# Designing a minibinder for a Pseudomonas DUF3077 protein

The target, a DUF3077 domain-containing protein from Pseudomonas, offers a largely helical surface where methionine, valine, alanine and leucine lie among charged and polar residues. A binder has to cover the nonpolar patches while leaving the neighbouring polar groups with either a partner or access to water.

Target sequence: MFTNQAPRRSRGRRRNGMEKELQIPRIKKLATTGVGHFGEGAEVGVQDPLFRVVAGHPLDHAVEQATVLMCAVHKISDLAMVETDHLPTLLTAVHYLSGMAKALAQDVNHGLTVRLPAE

Starting sequence of the 65-residue helical binder: MSFAESFAEFVRMLERLARVGEIDEPLRGALEATVETLSSSPRLAARPDVQAQLRAARRVLERSR

Folding the sequences together gives this model.
């Protein structure tokens, strides 16, 4: 009589294999840094940019907002292709919305690089 | 700043999020839907630089599963 048992394939590496379950997601623990920016000042390289990400907001919220803004940029760009009488205004909106999305993404990228040091 | 430059920064953000394992299911779903919407745009389909970034974004999101 033969007994079949489910083989234990995973040797259960407890040391590193538990890292994901023990850690709170890093972006929920991090905040915006204030580095992300858009809009050059009147004198480039001398003055602060016109728009800057406010430091201290949850980083996962910043990611969500960057995603929403990218979707909006796409939809307004498509609208601009058919609303030719409004093209300059719609392109201006694309410019600023794109800038805000870039500022958020830049801030997130900075926060992930500086505040999550190499292990 | 152009759309392509802004989108490149967004894709860099996606790459970093995936590398540190910070893309959960609700966020992945929203990002995938956004990438699919952008991929279907006739305007963006004509730009090789944007299409290369869209392919990179899709690849990152698939690996983050």
């Amino acid at each position: 009589m033969f007994t079949n048992q489910a083989p234990r394939r995973s040797r259960g590496r407890r040391r590193n294999g538990m890292e994901k379950e023990l850690q709170i997601p890093r972006i929920k623990k991090l905040a915006t840094t204030g580095v992300g920016h858009f809009g050059e000042g009147a004198e480039v390289g001398v003055q602060d940019p016109l728009f800057r990400v406010v430091a201290g907001h949850p980083l996962d919220h910043a990611v969500e907002q960057a995603t929403v803004l990218m979707c909006a940029v796409h939809k307004i760009s498509d609208l601009a292709m058919v609303e030719t009488d409004h093209l300059p205004t719609l392109l201006t909106a694309v410019h600023y919305l794109s800038g805000m999305a870039k500022a958020l993404a830049q801030d997130v990228n900075h926060g992930l690089t500086v505040r999550l040091p190499a292990e | 700043m152009s759309f392509a430059e802004s989108f490149a920064e967004f894709v860099r953000m996606l790459e970093r999020l995936a590398r540190v394992g910070e893309i959960d299911e609700p966020l992945r779903g929203a990002l995938e839907a956004t990438v699919e919407t952008l991929s279907s745009s006739p305007r963006l389909a004509a730009r090789p630089d944007v299409q290369a970034q869209l392919r990179a974004a899709r690849r990152v999101l698939e690996r983050s599963r």

All structures and binding effects here are computed, not measured, and may be mistaken. Each trial mutates the parent sequence, meaning the best design so far, and is compared with it.

## The first loop and the start of helix 1

Trial 1 is Glu22Asn. In the binder's first loop, Glu22 lies against target Pro25, Arg26 and Ile27 and hydrogen-bonds to the backbone of the latter two. The variant is predicted to bind more weakly and is set aside. No reliable complex emerges, so the reason is uncertain, but the shorter, neutral asparagine may be a poorer partner for that backbone.

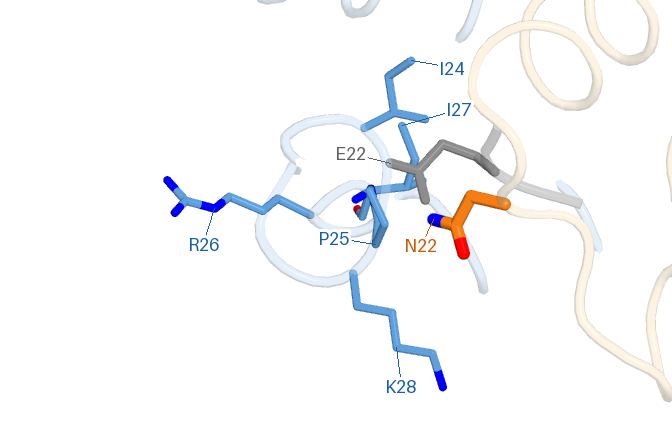
Glu22Asn beside target Pro25, Arg26 and Ile27, with the old side chain gray, the new one orange and target residues blue. Throughout, dashed lines are the polar contacts of just the one model drawn; the text goes by what most predictions agree on, which may be fewer bonds.

Trial 2, Phe3Ile, replaces a ring in helix 1 that rests on target Met70 and Val73. This is expected to be a weaker binder, so Phe3 stays. Isoleucine touches target Val94 instead, and farther along the helix, binder Glu9 and Met13 lose their hydrogen bonds to target Asn109. The smaller, branched side chain probably seats the helix less well.

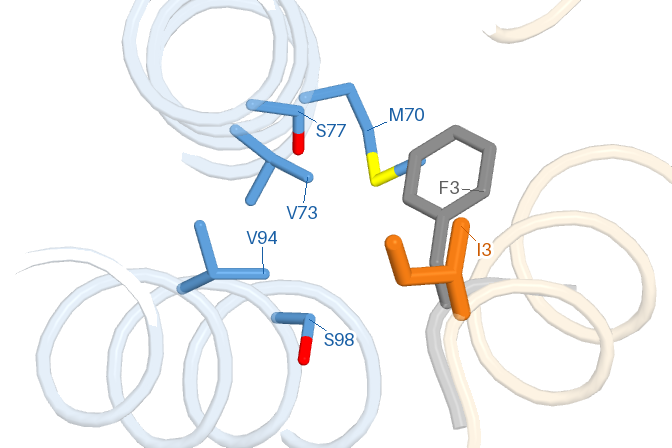
Phe3Ile with target Met70, Val73 and Val94.

One turn along, trial 3 makes Ser6Ala. The serine contacts target Ser98 and hydrogen-bonds to its backbone. The mutation is predicted to strengthen binding and enters the parent sequence. Alanine gives up the hydrogen bond but stays against Ser98 and adds target Met70. A methyl group likely suits this partly nonpolar spot better than a hydroxyl, and alanine also favors a helix.

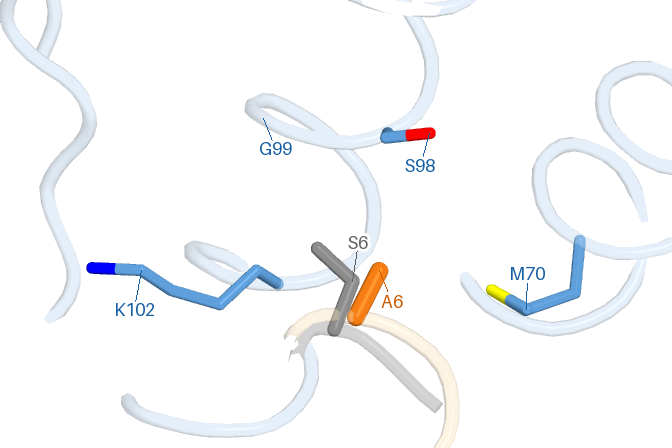
Ser6Ala among target Met70, Ser98, Gly99 and Lys102.

## Around target Ile27, Val63 and Leu112

Trial 4 combines Glu22Val with Ser40Thr. Glu22 contacts and hydrogen-bonds to target Arg26 and Ile27, while Ser40, in helix 2, has no lasting contact with the target. The pair is predicted to weaken binding greatly and is dropped. The variant cannot be placed with confidence. Valine's side chain cannot form hydrogen bonds, a plausible cost, although the threonine may contribute too.

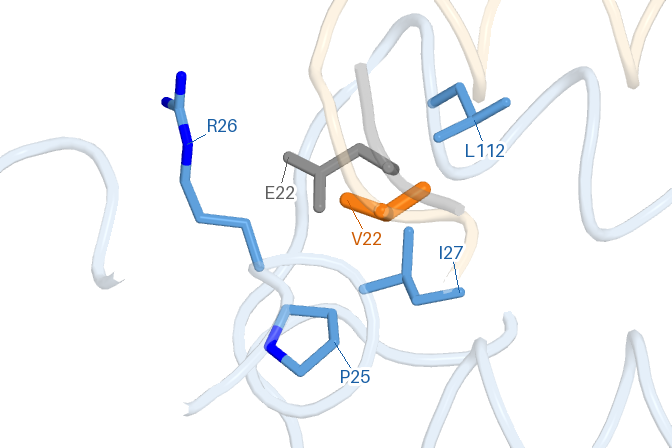
Glu22Val near target Arg26 and Ile27, with the variant overlaid on the earlier pose.

Trial 5 brings together Arg16Leu and Leu27Phe. Binder Arg16, in helix 1, leans on target Leu112 and hydrogen-bonds to Thr113; binder Leu27, in helix 2, meets target Val63. The result is expected to be a much weaker binder, and neither mutation is kept. With no dependable pose, a lost hydrogen bond and crowding by the new ring are both possible explanations.

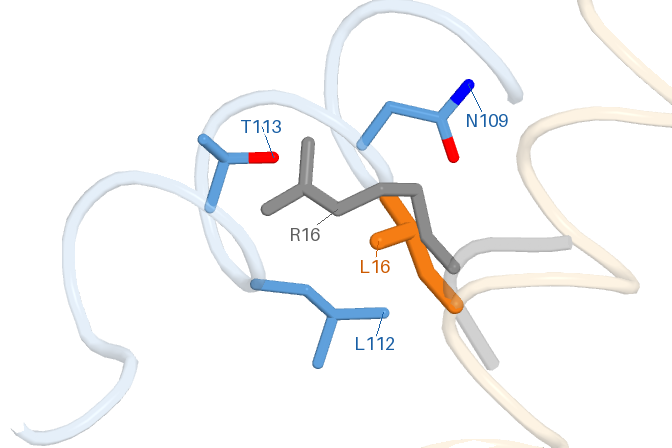
Arg16Leu with target Asn109, Leu112 and Thr113.

In trial 6 the mutations are Leu17Asp and Glu22Leu. Leu17, in helix 1, sits against target Ile27, Val63 and Leu112, next to where Glu22 bonds to the target backbone. Binding is predicted to weaken sharply, leaving the parent sequence unchanged. The model settles on no convincing arrangement. Placing a carboxylate among nonpolar residues is probably costly, but the simultaneous loss of Glu22 prevents assigning blame.

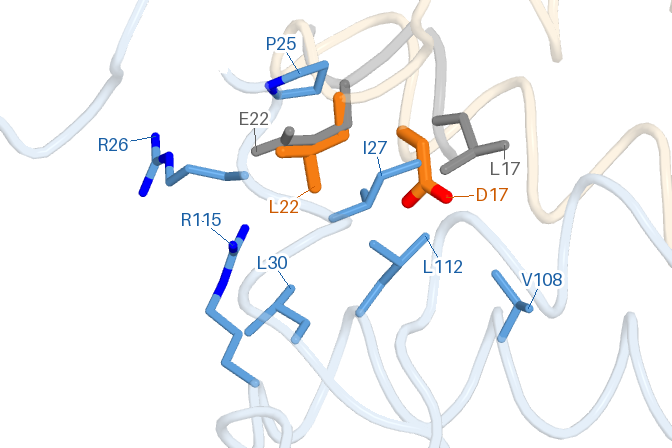
Glu22Leu and Leu17Asp near target Arg26, Ile27 and Leu112, with the variant overlaid on the earlier pose.

Trial 7 makes Glu9Leu and Val20Asp, both in helix 1. Glu9 lies on target Lys102 and Ala105, and Val20 grazes target Leu112. This variant is predicted to bind far more weakly and is discarded. Its position on the target is unresolved. The pair removes a negative charge near a lysine and adds one near a leucine, and this trial cannot separate the two effects.

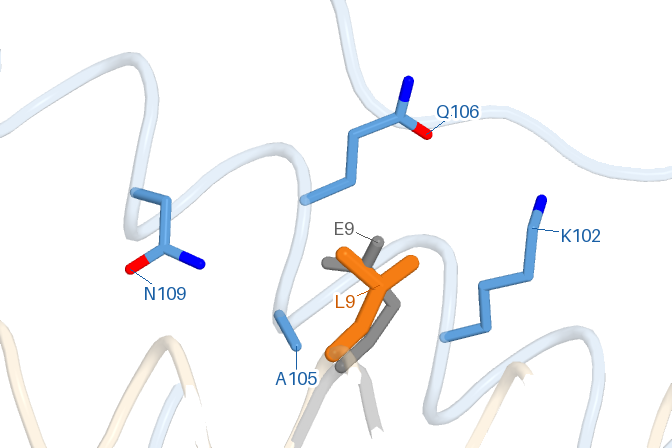
Glu9Leu with target Lys102, Ala105, Gln106 and Asn109.

## The binder's N-terminus and the target's Asp78 edge

Trial 8 is Ser2Leu, at the start of helix 1, where serine only brushes target Ser98. The variant is expected to be a much stronger binder and becomes the parent sequence. Leucine spreads over target His95, Ser98 and Gly99. Binder Glu5 gains a salt bridge to target Lys102, Ala6 reaches the same lysine, and Phe7 meets target His74, while Glu9 and Glu22 shed some contacts. Glycine has no side chain, so leucine probably fills a hollow that serine leaves open.

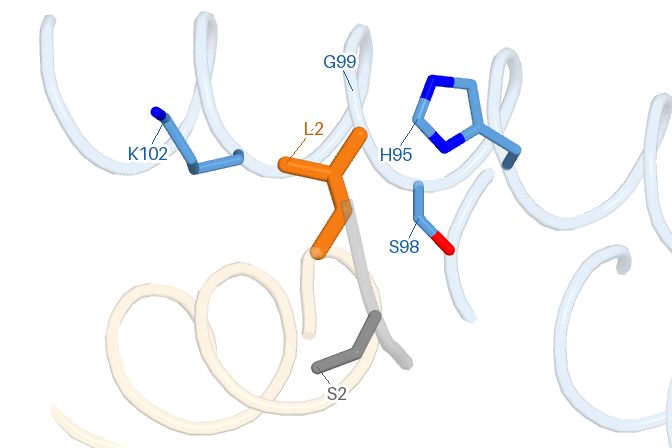
Ser2Leu with target His95, Ser98, Gly99 and Lys102.

Trial 9, Leu44Val, shortens a helix 3 side chain that lies against target His74 and Asp78. It is predicted to weaken binding substantially, and Leu44 is retained. Valine holds no consistent target contact and the binder shifts, parting its Phe7 from target His74 and its Asp24 from target Asp60. Leucine's extra length appears necessary to reach the surface here.

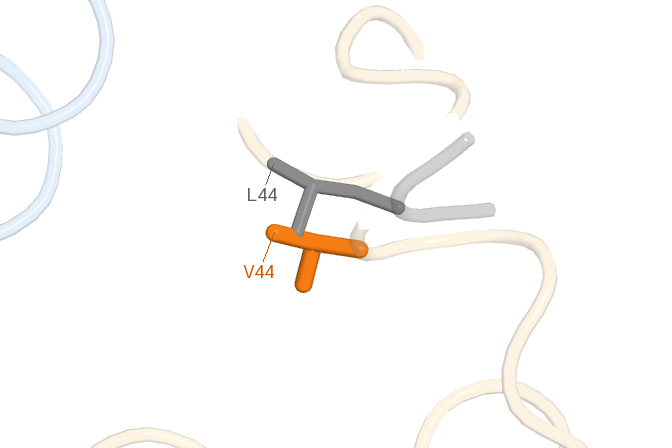
Leu44Val, with the old binder overlaid on the new pose and no target residue near enough to draw.

Next door, trial 10 reverses a charge with Arg43Glu. The arginine forms a salt bridge with target Asp78. The variant is predicted to bind about as tightly as before, so the parent sequence stands. Glutamate makes only glancing contact with Asp78. The bridge seems to contribute little, perhaps because water competes well for charges at the edge of an interface.

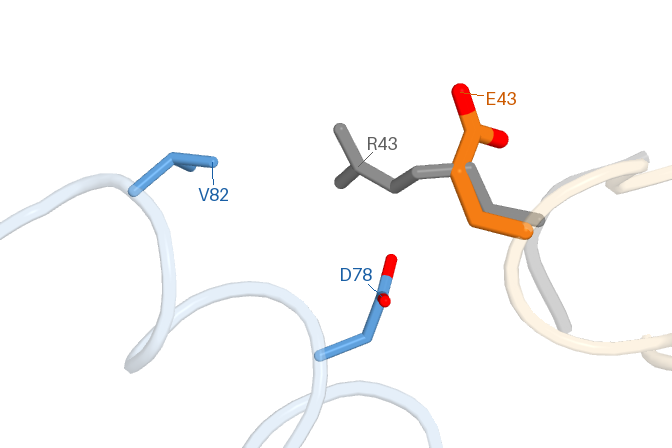
Arg43Glu with target Asp78 and Val82.

## The central face and helix 1

Trial 11 is Leu31Phe, in helix 2, where leucine lightly touches target Thr67. A much weaker binder is expected, and the mutation is left behind. The ring contacts target Val63, and binder Arg19 gains a salt bridge to target Glu119, but binder Phe3 and Phe7 both leave target His74. The added bulk may disturb how the binder's helices lie together.

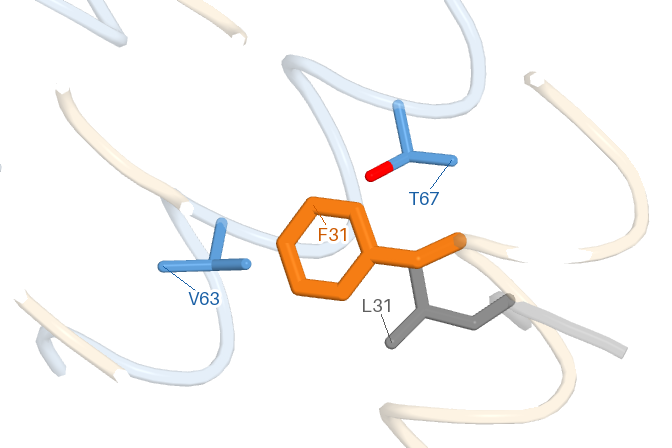
Leu31Phe with target Val63 and Thr67.

Trial 12 makes Leu17Phe, at the leucine that meets target Ile27, Val63 and Leu112. The design is predicted to bind much more weakly and is not adopted. Phenylalanine keeps all three partners and adds target Val108, yet the pose moves, and binder Phe7 and Asp24 lose target His74 and Asp60 respectively. The patch seems to suit a nonpolar side chain of leucine's size, with the ring accommodated only at a cost elsewhere.

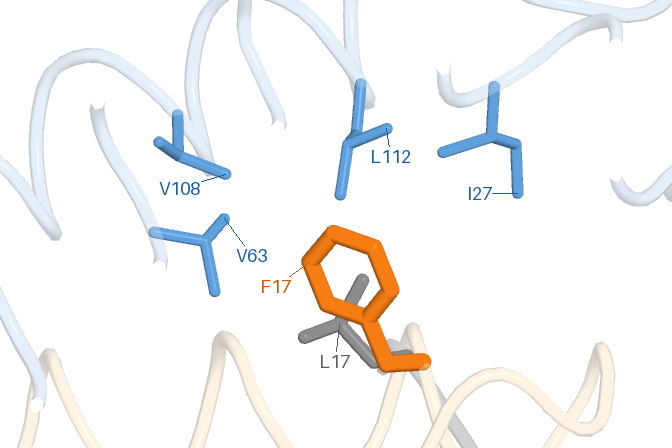
Leu17Phe among target Ile27, Val63, Val108 and Leu112.

Trial 13 is Arg16Met. In this parent sequence, arginine rests on target Leu112 and hydrogen-bonds to Thr113 and the backbone of Asn109. The mutation is predicted to weaken binding markedly, so Arg16 remains. Methionine preserves the Leu112 contact but neither hydrogen bond, and binder Phe3 and Phe7 come away from target His74. Arginine's polar tip evidently supplies something that a long nonpolar chain cannot.

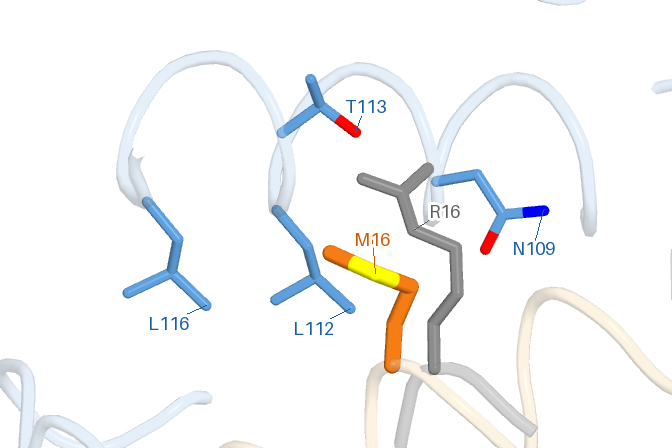
Arg16Met with target Asn109, Leu112, Thr113 and Leu116.

Trial 14 pairs Arg16Asn with Thr37Val. Arg16 has the contacts just described, and Thr37, in helix 2, touches target Cys71 and Lys75. The combination is expected to be a far weaker binder and is set aside. Asparagine hydrogen-bonds to target Asn109 and touches Leu112 but misses Thr113. Valine contacts target His74, which binder Phe3 and Phe7 lose. Position 16 may need length as well as polarity, though the valine clouds that inference.

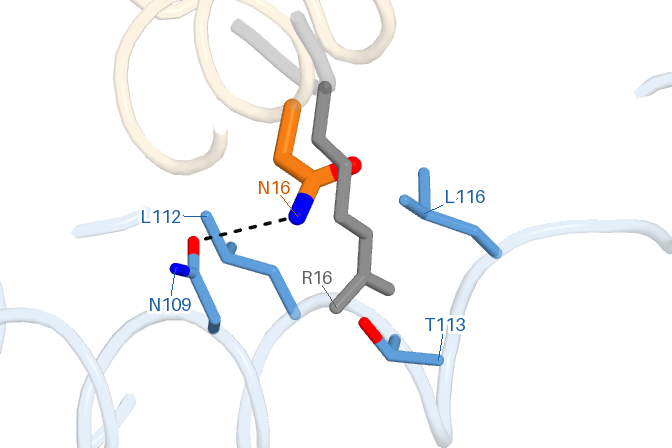
Arg16Asn near target Asn109, Leu112 and Thr113, with the old binder overlaid on the new pose.

Trial 15, Ala6Val, enlarges the side chain lying against target Ser98 and Lys102. Predicted binding is much weaker, and alanine stays. Valine touches target Met70 and Ser98, while binder Phe7 loses target His74 and Phe10 loses target Ala66. Taken with the serine result, this suggests a snug site for a small nonpolar group; valine's branching is also less favorable in a helix.

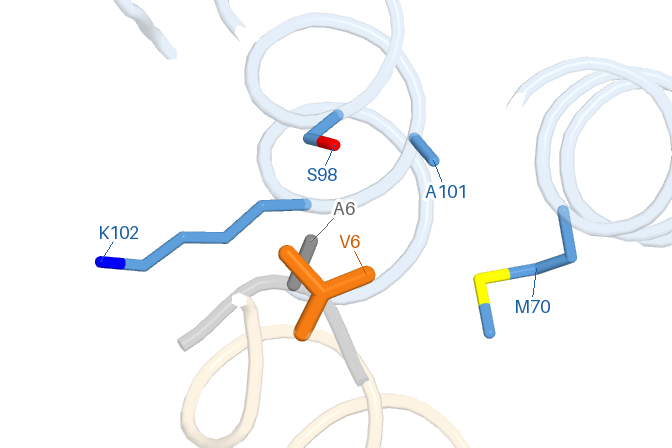
Ala6Val among target Met70, Ser98, Ala101 and Lys102.

Trial 16 combines Glu9Leu with Glu36Arg. Glu9 now hydrogen-bonds to target Asn109 through both side chain and backbone, whereas Glu36, in helix 2, makes no regular target contact. The variant is predicted to bind more tightly, and both mutations join the parent sequence. Leucine keeps the backbone bond and lies along target Lys102 and Gln106; Arg36 stays clear of the target. Binder Leu2 also reaches Lys102, and Glu5 trades its salt bridge there for simple contact.

Covering the lysine's hydrocarbon stem could explain the gain, but Arg36 might help through charge or helix stability, so neither mutation can claim it alone. The result casts suspicion on Val20Asp in trial 7, although that trial had a different parent sequence.

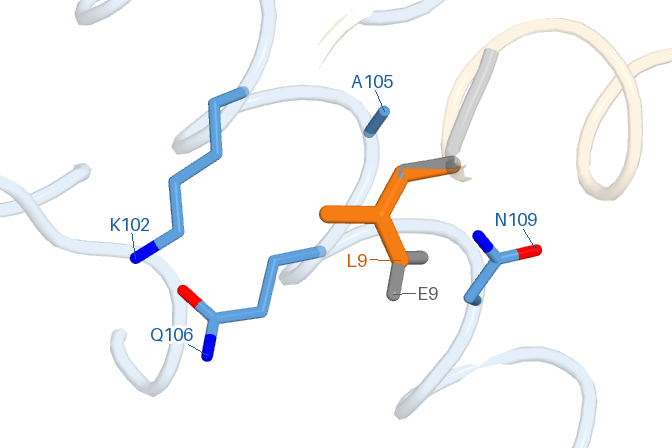
Glu9Leu beside target Lys102, Ala105, Gln106 and Asn109.

## The loops flanking helix 3

Trial 17 is Ser41Asn, in the loop before helix 3, where serine has no persistent target partner in this parent sequence. Predicted binding is essentially unchanged, and the mutation is not carried forward. Asparagine gains a hydrogen bond to target Asp78. As with Arg43, a polar interaction with this aspartate seems to be worth little.

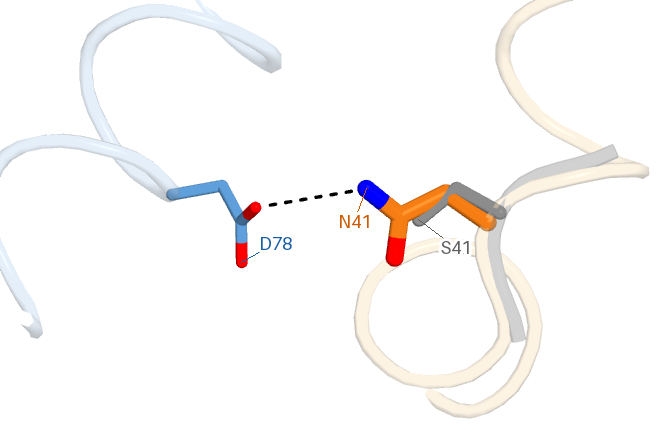
Ser41Asn with target Asp78.

Trial 18 makes Arg47Tyr in the loop after helix 3, where arginine skims target His74 and Ser77. The variant is expected to be a much weaker binder, so Arg47 is kept. Tyrosine finds no stable target contact, and binder Phe3 and Phe7 lose His74. Arginine's faint contacts do not readily explain so large an effect.

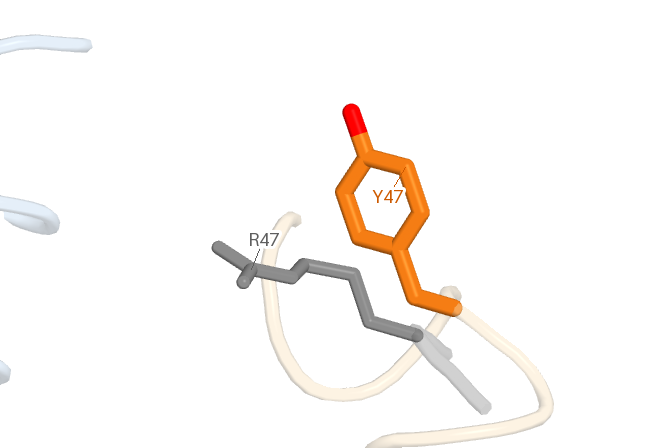
Arg47Tyr, with the old binder overlaid on the new pose and no target residue near enough to draw.

## What this target wants

The best design comes from trial 16 and carries Ser2Leu, Ser6Ala, Glu9Leu and Glu36Arg. It has a confidently modelled interface and is predicted to bind much more tightly than the starting design.

Its sequence: MLFAEAFALFVRMLERLARVGEIDEPLRGALEATVRTLSSSPRLAARPDVQAQLRAARRVLERSR

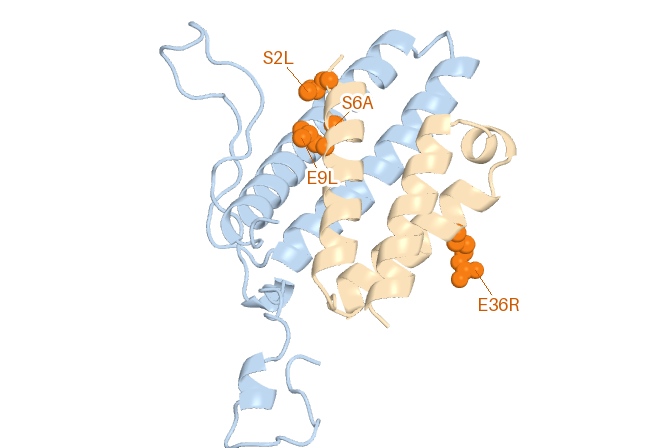
The final complex, with the target pale blue, the binder pale orange and side chains that differ from the start as orange spheres.

The predictions favor a mostly nonpolar face on helix 1, with each side chain sized to its site. That means leucine at binder position 2 over target Gly99, phenylalanine at 3, alanine at 6 and leucine at 17. Leucine at 9 is supported only together with Arg36. Binder Phe7, Phe10 and Met13 cover the target surface around Met70, Ala66 and Val63, though none was varied. Beyond helix 1, leucine is preferred to phenylalanine at 31 and to valine at 44.

Target His74 deserves attention. Binder Phe3, Phe7, Leu38, Leu44, Val50 and Gln53 gather around it, and many variants with much weaker predicted binding lose the Phe7 contact, whether as cause or symptom.

Among polar residues, the predictions favor keeping binder Arg16 for its reach to target Asn109 and Thr113, and Arg47 for reasons that remain unclear. Glu22 is also worth keeping, although it makes no steady contact in the final complex and was replaced alone only once. Polar contacts with target Asp78 make little predicted difference. The predictions argue against extra bulk at binder positions 6, 17 and 31 and, more tentatively, against aspartate at 17 or 20, facing the nonpolar patch around target Ile27 and Leu112.